Interviewer: What is the target, and what sort of binder is being tried against it?

Designer: The target is a GNAT family N-acetyltransferase, or perhaps one domain of it. Enzymes of this family move an acetyl group from acetyl-CoA onto another molecule. The binder is a nanobody, a single antibody domain that usually grips its target through three loops, CDR1, CDR2 and CDR3. Everything we discuss here, structures and outcomes alike, is computed; no binding has been measured.

Interviewer: Here are the two starting sequences, with residues numbered straight along each chain.
Target: MGRLIRLDRTGHTTLTEWSATDPEAHETAAAAFRRELDSGMLASAPQADGTAEVVRELPVDAELVVLRRPIAGG
Starting nanobody: QVQLQESGGGLVMTGGSLRLSCAVSGRTDSLFLAAWFRQAPGKEREFVSGMNLILDRTYSADSVKDRFTISRDKTKNTVYLQMNSLKPEDTAVYYCAAGELVSTGVSTDPNDYDYWGQGTQVTVSS

Predicted complex (target, then binder):
Amino acid sequence: MGRLIRLDRTGHTTLTEWSATDPEAHETAAAAFRRELDSGMLASAPQADGTAEVVRELPVDAELVVLRRPIAGG
Amino acid sequence: QVQLQESGGGLVMTGGSLRLSCAVSGRTDSLFLAAWFRQAPGKEREFVSGMNLILDRTYSADSVKDRFTISRDKTKNTVYLQMNSLKPEDTAVYYCAAGELVSTGVSTDPNDYDYWGQGTQVTVSS
């Protein structure tokens, strides 16, 4: 099961969830994901070791996708 | 901004059970990792059991994986360590730790944990 969270200075908020075996849930989550990117959010898919890959589309097989505002100047 | 307080330690006979608690306060929604470490006299601190607080994924050291279980109660902001079939070699000070590292796994590296409790003594007698 995948989970889309938004992270800010106060913590995190779960926006939606999906499963690789439920295409309708993934389509709904992908729509929410696109809206967040369109609003200027940056998305990444963290790994078990804490490194993260920037993503531009919602991966079906990701366990966690994190949205945050880009850091100023970076 | 995050405070951890352990409780539940004590003296117990070989084969007995204890449940350790770690009350977490402050900015608890910034935490992604929780773990228990232990340190016996004359030894280095070692990882015991840990949990990813977002995905609820758990991992335990081989020496305890069949006997100890980490869990949490989100409503009480409390992390637990259920310790069964205790042995004298489990005697140690047990530390609760929490971290803000965003990850899909569980870290066994104490350097990945930002906040630590003061520890609670567990003594297992023959």
Which part of the target is the site?

Designer: It is a patch of strands with loops beside them. The strands supply R3, I5, L7, H12, P46, Q47, G50, L64, V66 and R68; the loops supply R9, T10, G11, A48, D49 and E63. So it mixes greasy side chains with charged ones of both signs. The starting nanobody has no dependable predicted pose there, so it is the first parent, but its contacts can't be listed.

Interviewer: The first mutant carries two replacements, D29Q in CDR1 and I54D in CDR2. Does it weaken or strengthen the association with the target?

Designer: It is predicted to weaken it, so the parent stays. Neither binder settles into a reliable pose, so no contact accounts for the drop. D29Q removes a negative charge and I54D puts one where a greasy side chain was. That second change may be costly, but the pair can't be separated.

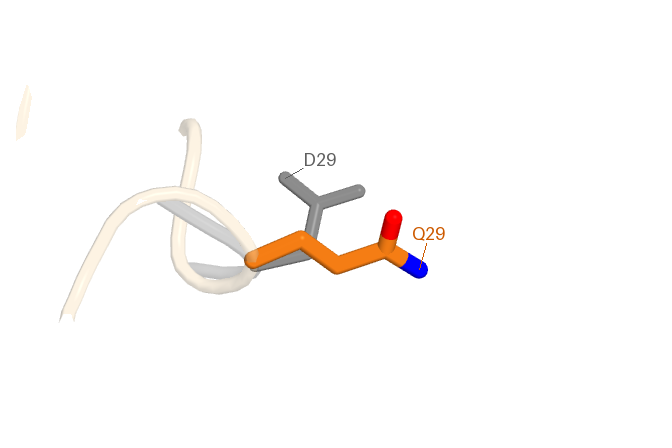
D29Q in close-up, with the old binder laid onto the new pose: old side chain gray, new one orange, and no target residue (these would be blue) close enough to be drawn. Throughout, dashed lines are the polar contacts of just the one model drawn; the description keeps to bonds found in a majority of the models.

Interviewer: Next is L53I in CDR2, on the same parent. Does this mutant bind the target more tightly?

Designer: No; binding is predicted to be weaker, and the parent is kept. Leucine and isoleucine are equally greasy and equal in size, differing only in where the side chain branches. With no trustworthy pose before or after, the contacts leave this result unexplained.

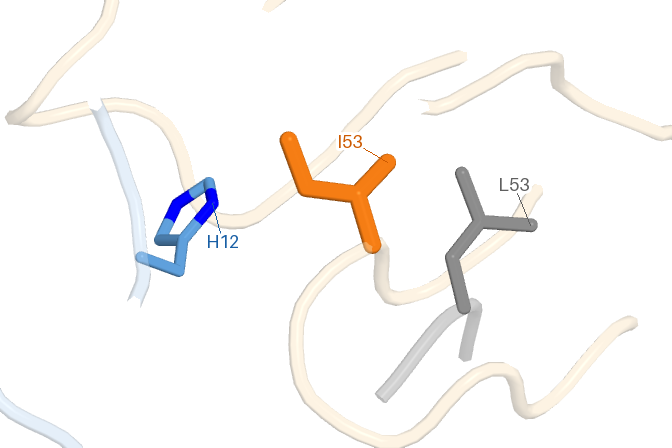
L53I in close-up, with H12 of the target drawn.

Interviewer: Thinking about G105S in CDR3. Worth it?

Designer: Probably not; binding is predicted to fall, and the parent is unchanged. The replacement gives a bare glycine a small polar side chain. Perhaps a polar group is unwelcome at this point, but the modelled poses are too uncertain to show what it would meet.

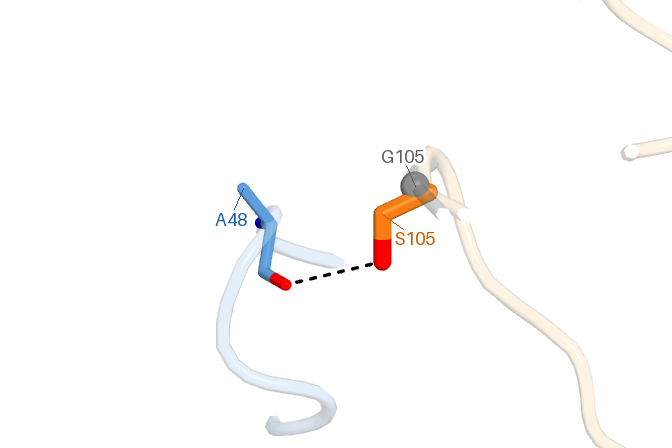
G105S in close-up, with A48 of the target drawn.

Interviewer: Back to CDR2 with I54P. Does that weaken or strengthen the association?

Designer: It weakens it, by prediction, and the parent remains. Proline is still largely nonpolar, but its ring stiffens the backbone. That stiffness may not suit this loop. It's an inference only, since neither version has a pose firm enough to read contacts from.

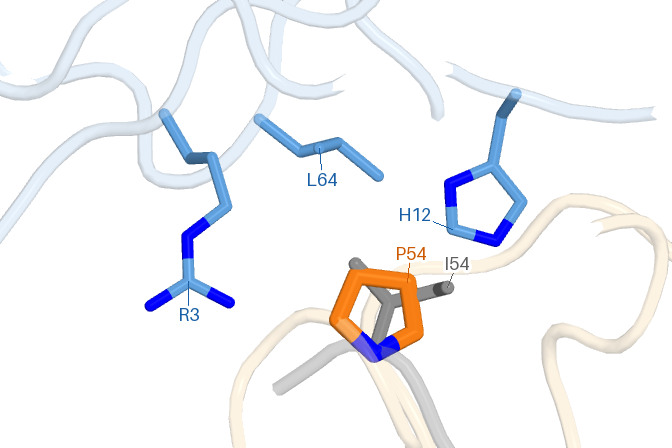
I54P in close-up, with R3, H12 and L64 of the target drawn.

Interviewer: With T104V in CDR3, does the mutant bind more tightly than the parent?

Designer: No, weaker binding is expected, so the parent carries on. Valine is close to threonine in size but has no hydroxyl. The loss may therefore reflect missing polarity rather than a change of bulk. No contact can be cited for it, because the pose is unsettled on both sides of the change.

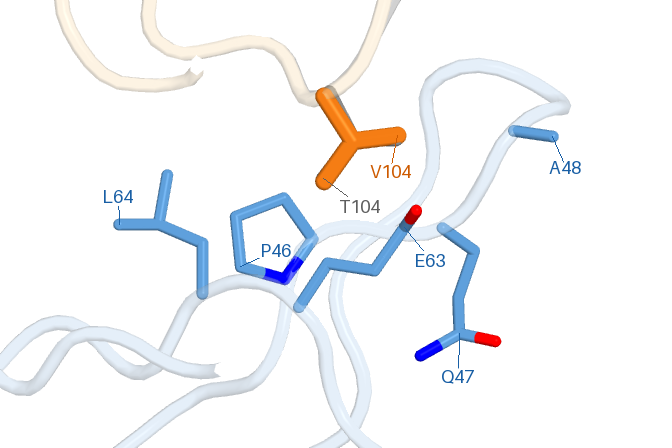
T104V in close-up, with P46, Q47, A48, E63 and L64 of the target drawn.

Interviewer: S30R, in CDR1. Worth it?

Designer: Not for binding; no real change is predicted, and the parent is retained. A small polar side chain becomes a long, positively charged one, yet the computed ranking hardly notices. Perhaps this position has little influence, though without a reliable pose that stays a guess.

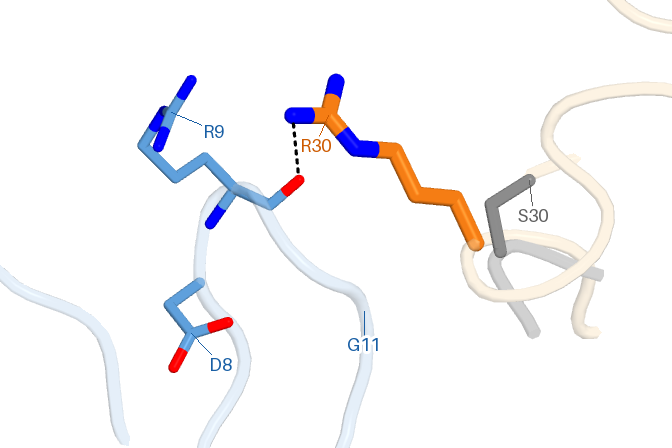
S30R in close-up, with D8, R9 and G11 of the target drawn.

Interviewer: Now two together: R27Y in CDR1 and R57S in CDR2. Weaker or stronger association?

Designer: Weaker, according to the prediction, and the parent holds its place. Both replacements remove a positive charge, one for an aromatic ring and the other for a small polar group. Losing charge may be what hurts. Which arginine matters more can't be told from this mutant, and the uncertain poses don't help.

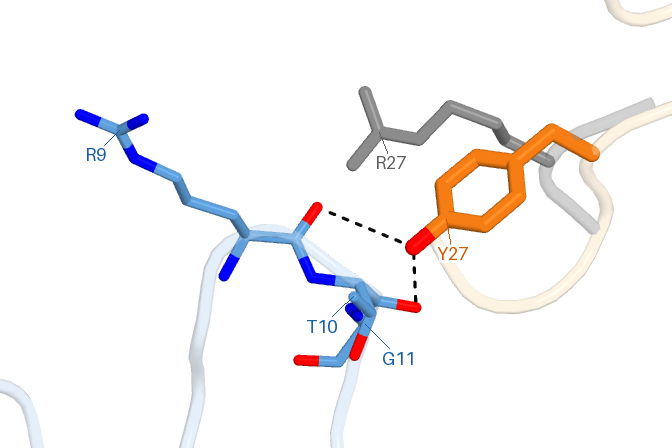
R27Y in close-up, with R9, T10 and G11 of the target drawn.

Interviewer: I54R puts a charge into CDR2. Does this mutant bind the target more tightly than the parent?

Designer: No; it is predicted to bind less well, and the parent stands. A long, positively charged side chain takes the place of a compact greasy one. Position 54 may simply prefer something nonpolar. Again, neither binder has a pose that would let us name its neighbours.

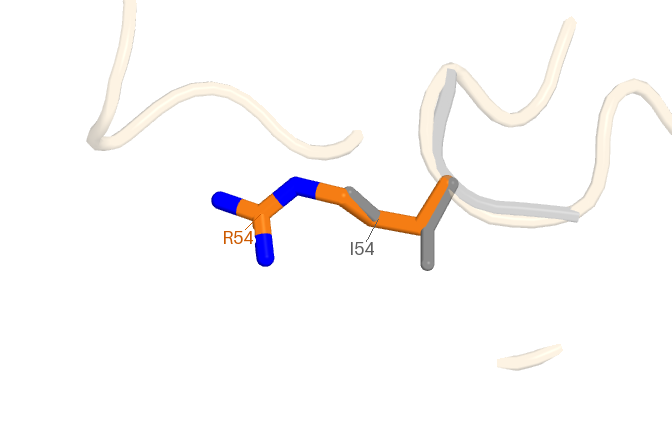
I54R in close-up, with the old binder laid onto the new pose and no target residue close enough to be drawn.

Interviewer: Another pair: S30L in CDR1 with R57Y in CDR2. Worth it?

Designer: Probably not; a fall in binding is predicted, and the parent is kept. S30L adds grease, while R57Y gives up a positive charge for an aromatic ring. The lost charge is a plausible cause, but the replacements came together and there are no dependable contacts to divide the blame.

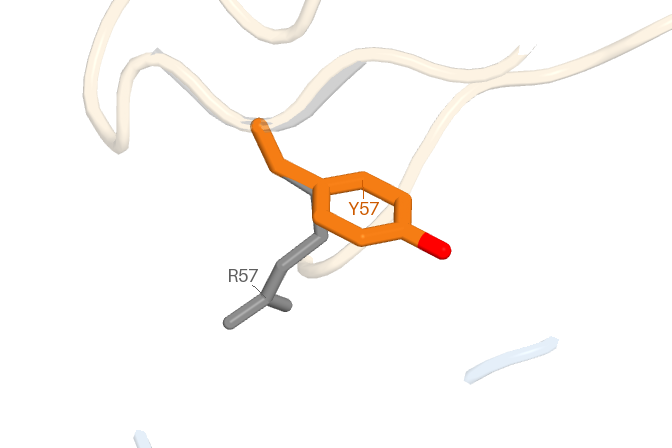
R57Y in close-up, with the old binder laid onto the new pose and no target residue close enough to be drawn.

Interviewer: L101N, in CDR3. Does it weaken or strengthen the association?

Designer: It is predicted to do neither, so the parent doesn't change. A greasy side chain gives way to a polar one at no visible cost. That suggests the leucine's grease contributes little here, though no firm pose exists to confirm it.

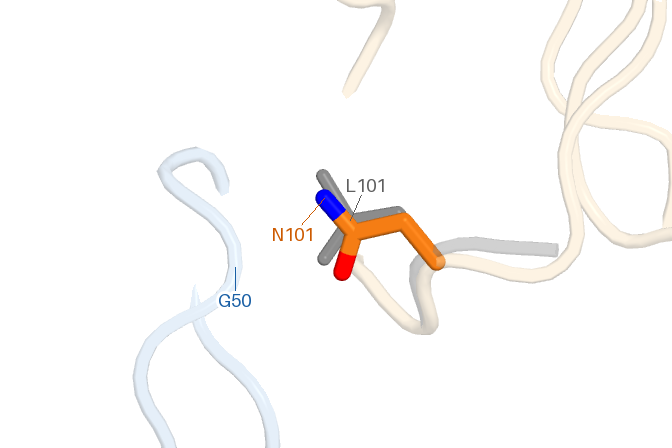
L101N in close-up, with G50 of the target drawn.

Interviewer: Two residues along CDR3, S103Y. Does the mutant bind more tightly?

Designer: No; the prediction is weaker binding, and the parent remains. Tyrosine is far larger than serine, and its bulk may be hard to fit. The contacts can't test that idea, since the pose is unclear with either residue.

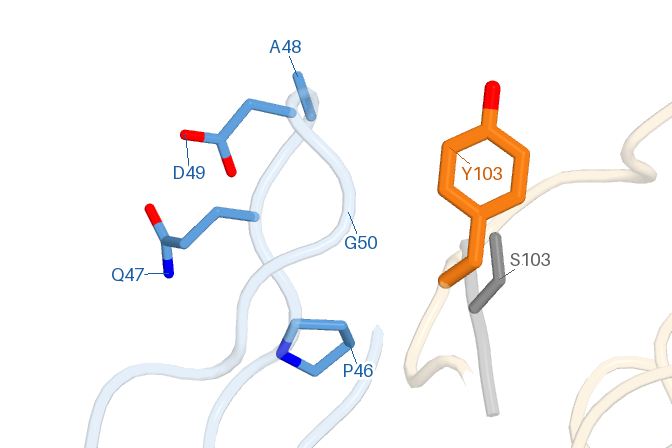
S103Y in close-up, with P46, Q47, A48, D49 and G50 of the target drawn.

Interviewer: D29E in CDR1, together with L101K in CDR3. Worth it?

Designer: Probably, yes. A gain in binding is predicted, and this mutant becomes the new parent. It is also the first to have a dependable modelled pose. The backbone of E29 hydrogen-bonds to the target's H12, and the side chain of K101 hydrogen-bonds to the backbone of D49. Lysine offers a long, charged side chain where leucine could make no such bond, which may help. D29E keeps the negative charge, but its share of the gain is unknown.

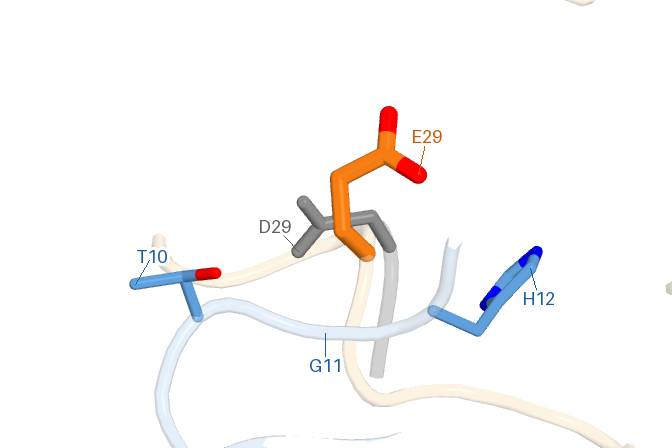
D29E in close-up, with T10, G11 and H12 of the target drawn.

Interviewer: On that new parent, I54L in CDR2. Weaker or stronger association?

Designer: Stronger, by prediction, and it becomes the parent. I54 already bonds to R3 of the target through its backbone and rests against H12. L54 keeps both contacts and also reaches I5. Next to it, L55 now lies against R3 and L64, and D56 forms a salt bridge with R3. In exchange, the binder's R27 loses a hydrogen bond to the backbone of R9, and F32 loses its contact with I5. The likely reason for the gain is better greasy contact, with the charge pairing alongside.

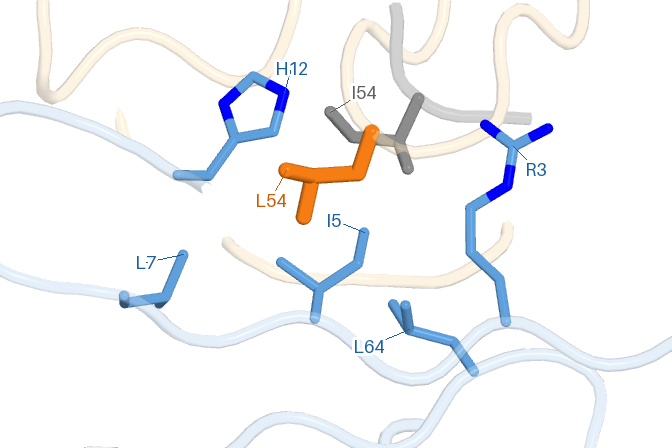
I54L in close-up, with R3, I5, L7, H12 and L64 of the target drawn.

Interviewer: F32S, in CDR1. Does this mutant bind more tightly than the parent?

Designer: No; it is predicted to bind more weakly, and the parent stays. F32 sits against the target's L7, while S32 finds no lasting partner. Losing a large aromatic surface beside a greasy residue is the probable cause. CDR3 suffers as well: K101 loses its bond to D49, and T104 loses its contacts with Q47. E29 does regain its backbone bond to H12 and touches D8, but R27 ends up near R9, which carries the same charge.

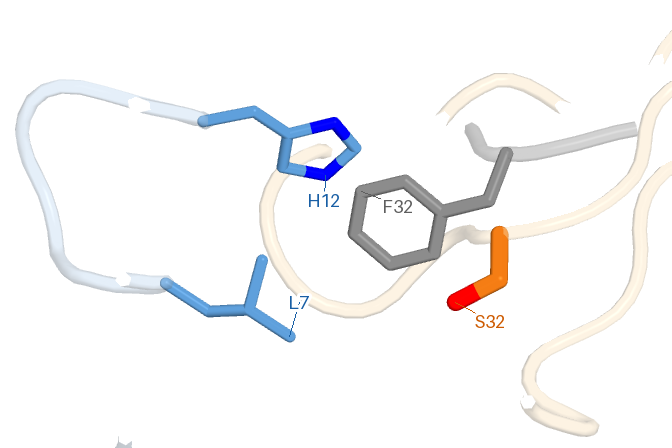
F32S in close-up, with L7 and H12 of the target drawn.

Interviewer: R57L in CDR2 with S103D in CDR3. Worth it?

Designer: Probably not; binding is predicted to fall by a large margin, and the parent is kept. In the parent, R57 forms a salt bridge with the target's E63, and S103 lies lightly against the stretch from P46 to G50 and L64. The mutant has no reliable pose at all. Leucine can't pair with E63, which may explain much of the fall, but S103D could share the blame.

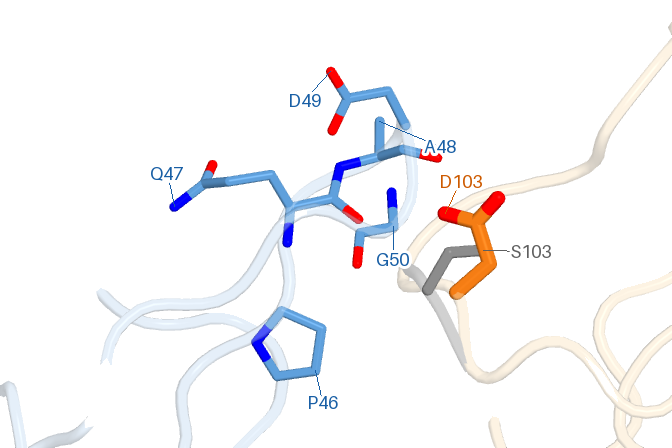
S103D in close-up, laid onto the earlier design's pose, with P46, Q47, A48, D49 and G50 of the target drawn.

Interviewer: S103Y comes round again, alone, on the present parent. Does it weaken or strengthen the association?

Designer: It weakens it, and the predicted drop is large, so the parent holds. Serine makes only light contact with P46 through G50 and with L64. With tyrosine, the dependable pose disappears. There is probably too little room for a big aromatic ring so close to the target.

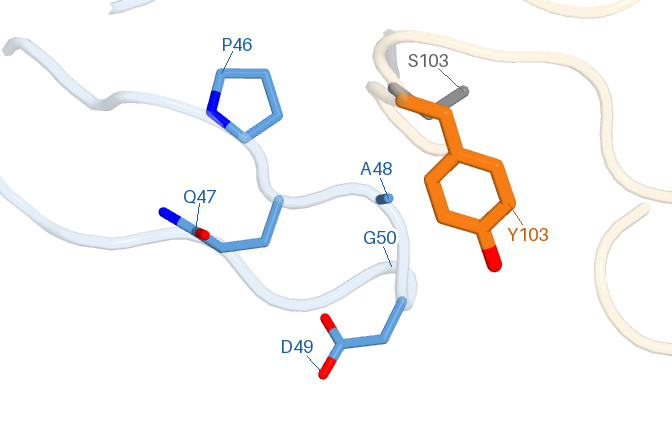
S103Y in close-up on the later parent, with P46, Q47, A48, D49 and G50 of the target drawn.

Interviewer: D56N in CDR2 plus K101R in CDR3. Does the mutant bind more tightly?

Designer: No; much weaker binding is predicted, and the parent remains. The parent's D56 has a salt bridge with R3, and K101 has its side-chain bond to the backbone of D49. In the mutant neither can be placed with any certainty. Asparagine is uncharged and can't keep the salt bridge, a likely part of the loss. K101R preserves the positive charge, so its role is harder to judge.

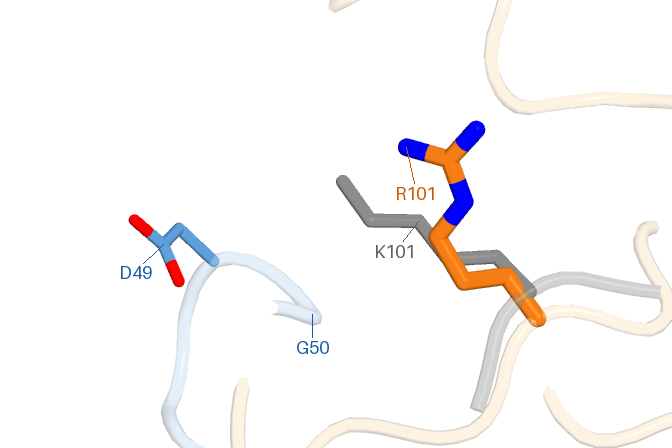
K101R in close-up, with D49 and G50 of the target drawn.

Interviewer: E29T in CDR1 with G105A in CDR3. Worth it?

Designer: Probably, yes. Better binding is predicted, and this mutant takes over as parent. T29 rests on the target's T10 and G11 just as E29 did. At 105, glycine only grazes A48, whereas alanine sits firmly against it. L53 also gains a backbone hydrogen bond to H12. The small greasy contact at A48 may be helping, but the two replacements aren't separated.

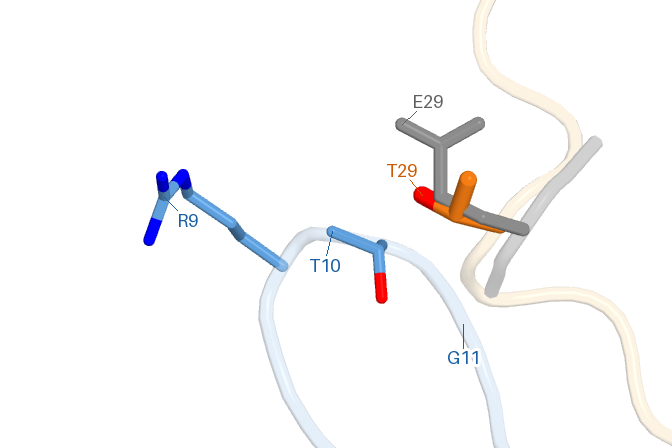
E29T in close-up, with R9, T10 and G11 of the target drawn.

Interviewer: And L53I once more, now on this parent. Weaker or stronger association?

Designer: Stronger, by prediction, and it becomes the parent. The contacts don't explain why: L53 has that backbone bond to H12, and I53 merely grazes the same residue. The same replacement was predicted to weaken the starting design, so its effect seems to depend on what surrounds it.

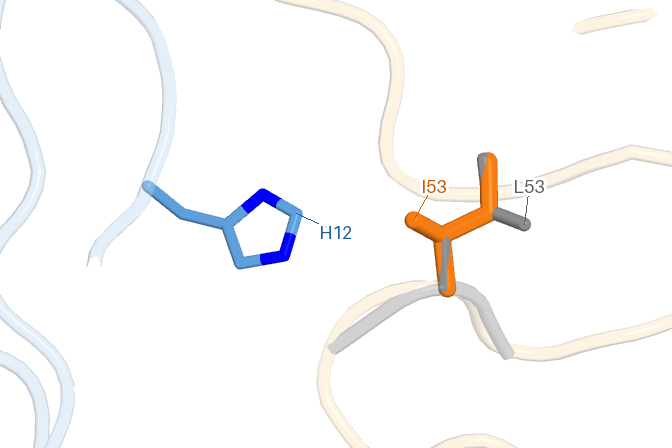
L53I in close-up on the later parent, with H12 of the target drawn.

Interviewer: Which design stands as the best overall, and how does it compare with the start?

Designer: It is that last mutant, predicted to bind far better than the starting nanobody and with a dependable modelled interface. It differs from the start by D29T, L53I, I54L, L101K and G105A.
Best design: QVQLQESGGGLVMTGGSLRLSCAVSGRTTSLFLAAWFRQAPGKEREFVSGMNILLDRTYSADSVKDRFTISRDKTKNTVYLQMNSLKPEDTAVYYCAAGEKVSTAVSTDPNDYDYWGQGTQVTVSS

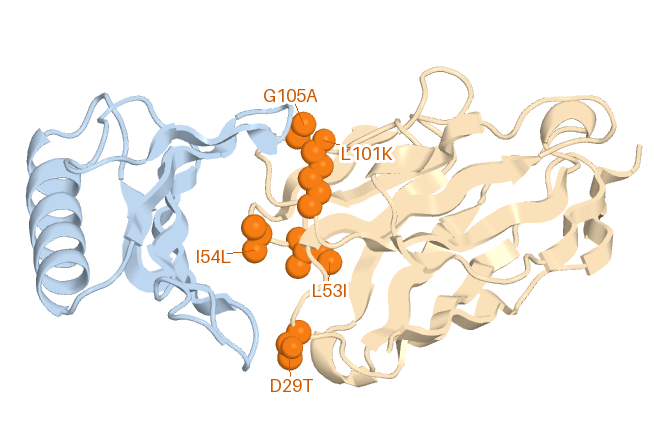
The whole final complex, target pale blue and binder pale orange, with the side chains that differ from the start shown as orange spheres.

Interviewer: So what does this target want from a binder?

Designer: The predictions favor a greasy centre framed by matched charges. In CDR2, position 54 wants a nonpolar, flexible side chain. Leucine does best, lying against I5 and H12, while proline and arginine are predicted to lose, as does aspartate in a pair. L55, never varied, covers R3 and L64. In CDR1, F32 covers L7, and serine is a poor substitute.

The charges come next. D56 pairs with R3 and R57 with E63. Every mutant that gives up either charge is predicted to lose, though always alongside a second replacement. At 101, lysine reaches the backbone of D49. It arrived with D29E, and arginine failed only in company with D56N, so lysine is favored rather than proven.

CDR3 then needs small residues close to the target. Keep 103 small: tyrosine is predicted to lose on two different parents. Keep threonine at 104, where it bonds to the backbone of Q47 and A48 and touches L64; valine does worse. Alanine at 105 suits A48, though it was tested only with E29T, and serine lost there on the starting design. V102, also untested, rests on P46.

Some positions stay open. T29 touches T10 and G11 and bonds to the backbone of R9, but its own contribution was never isolated. Position 30 looks tolerant of arginine. Isoleucine at 53 helps only in the later setting, a reminder to retest a replacement when its surroundings change. Above all, avoid charge at 54, bulk at 103, and the loss of the charged partners for R3 and E63.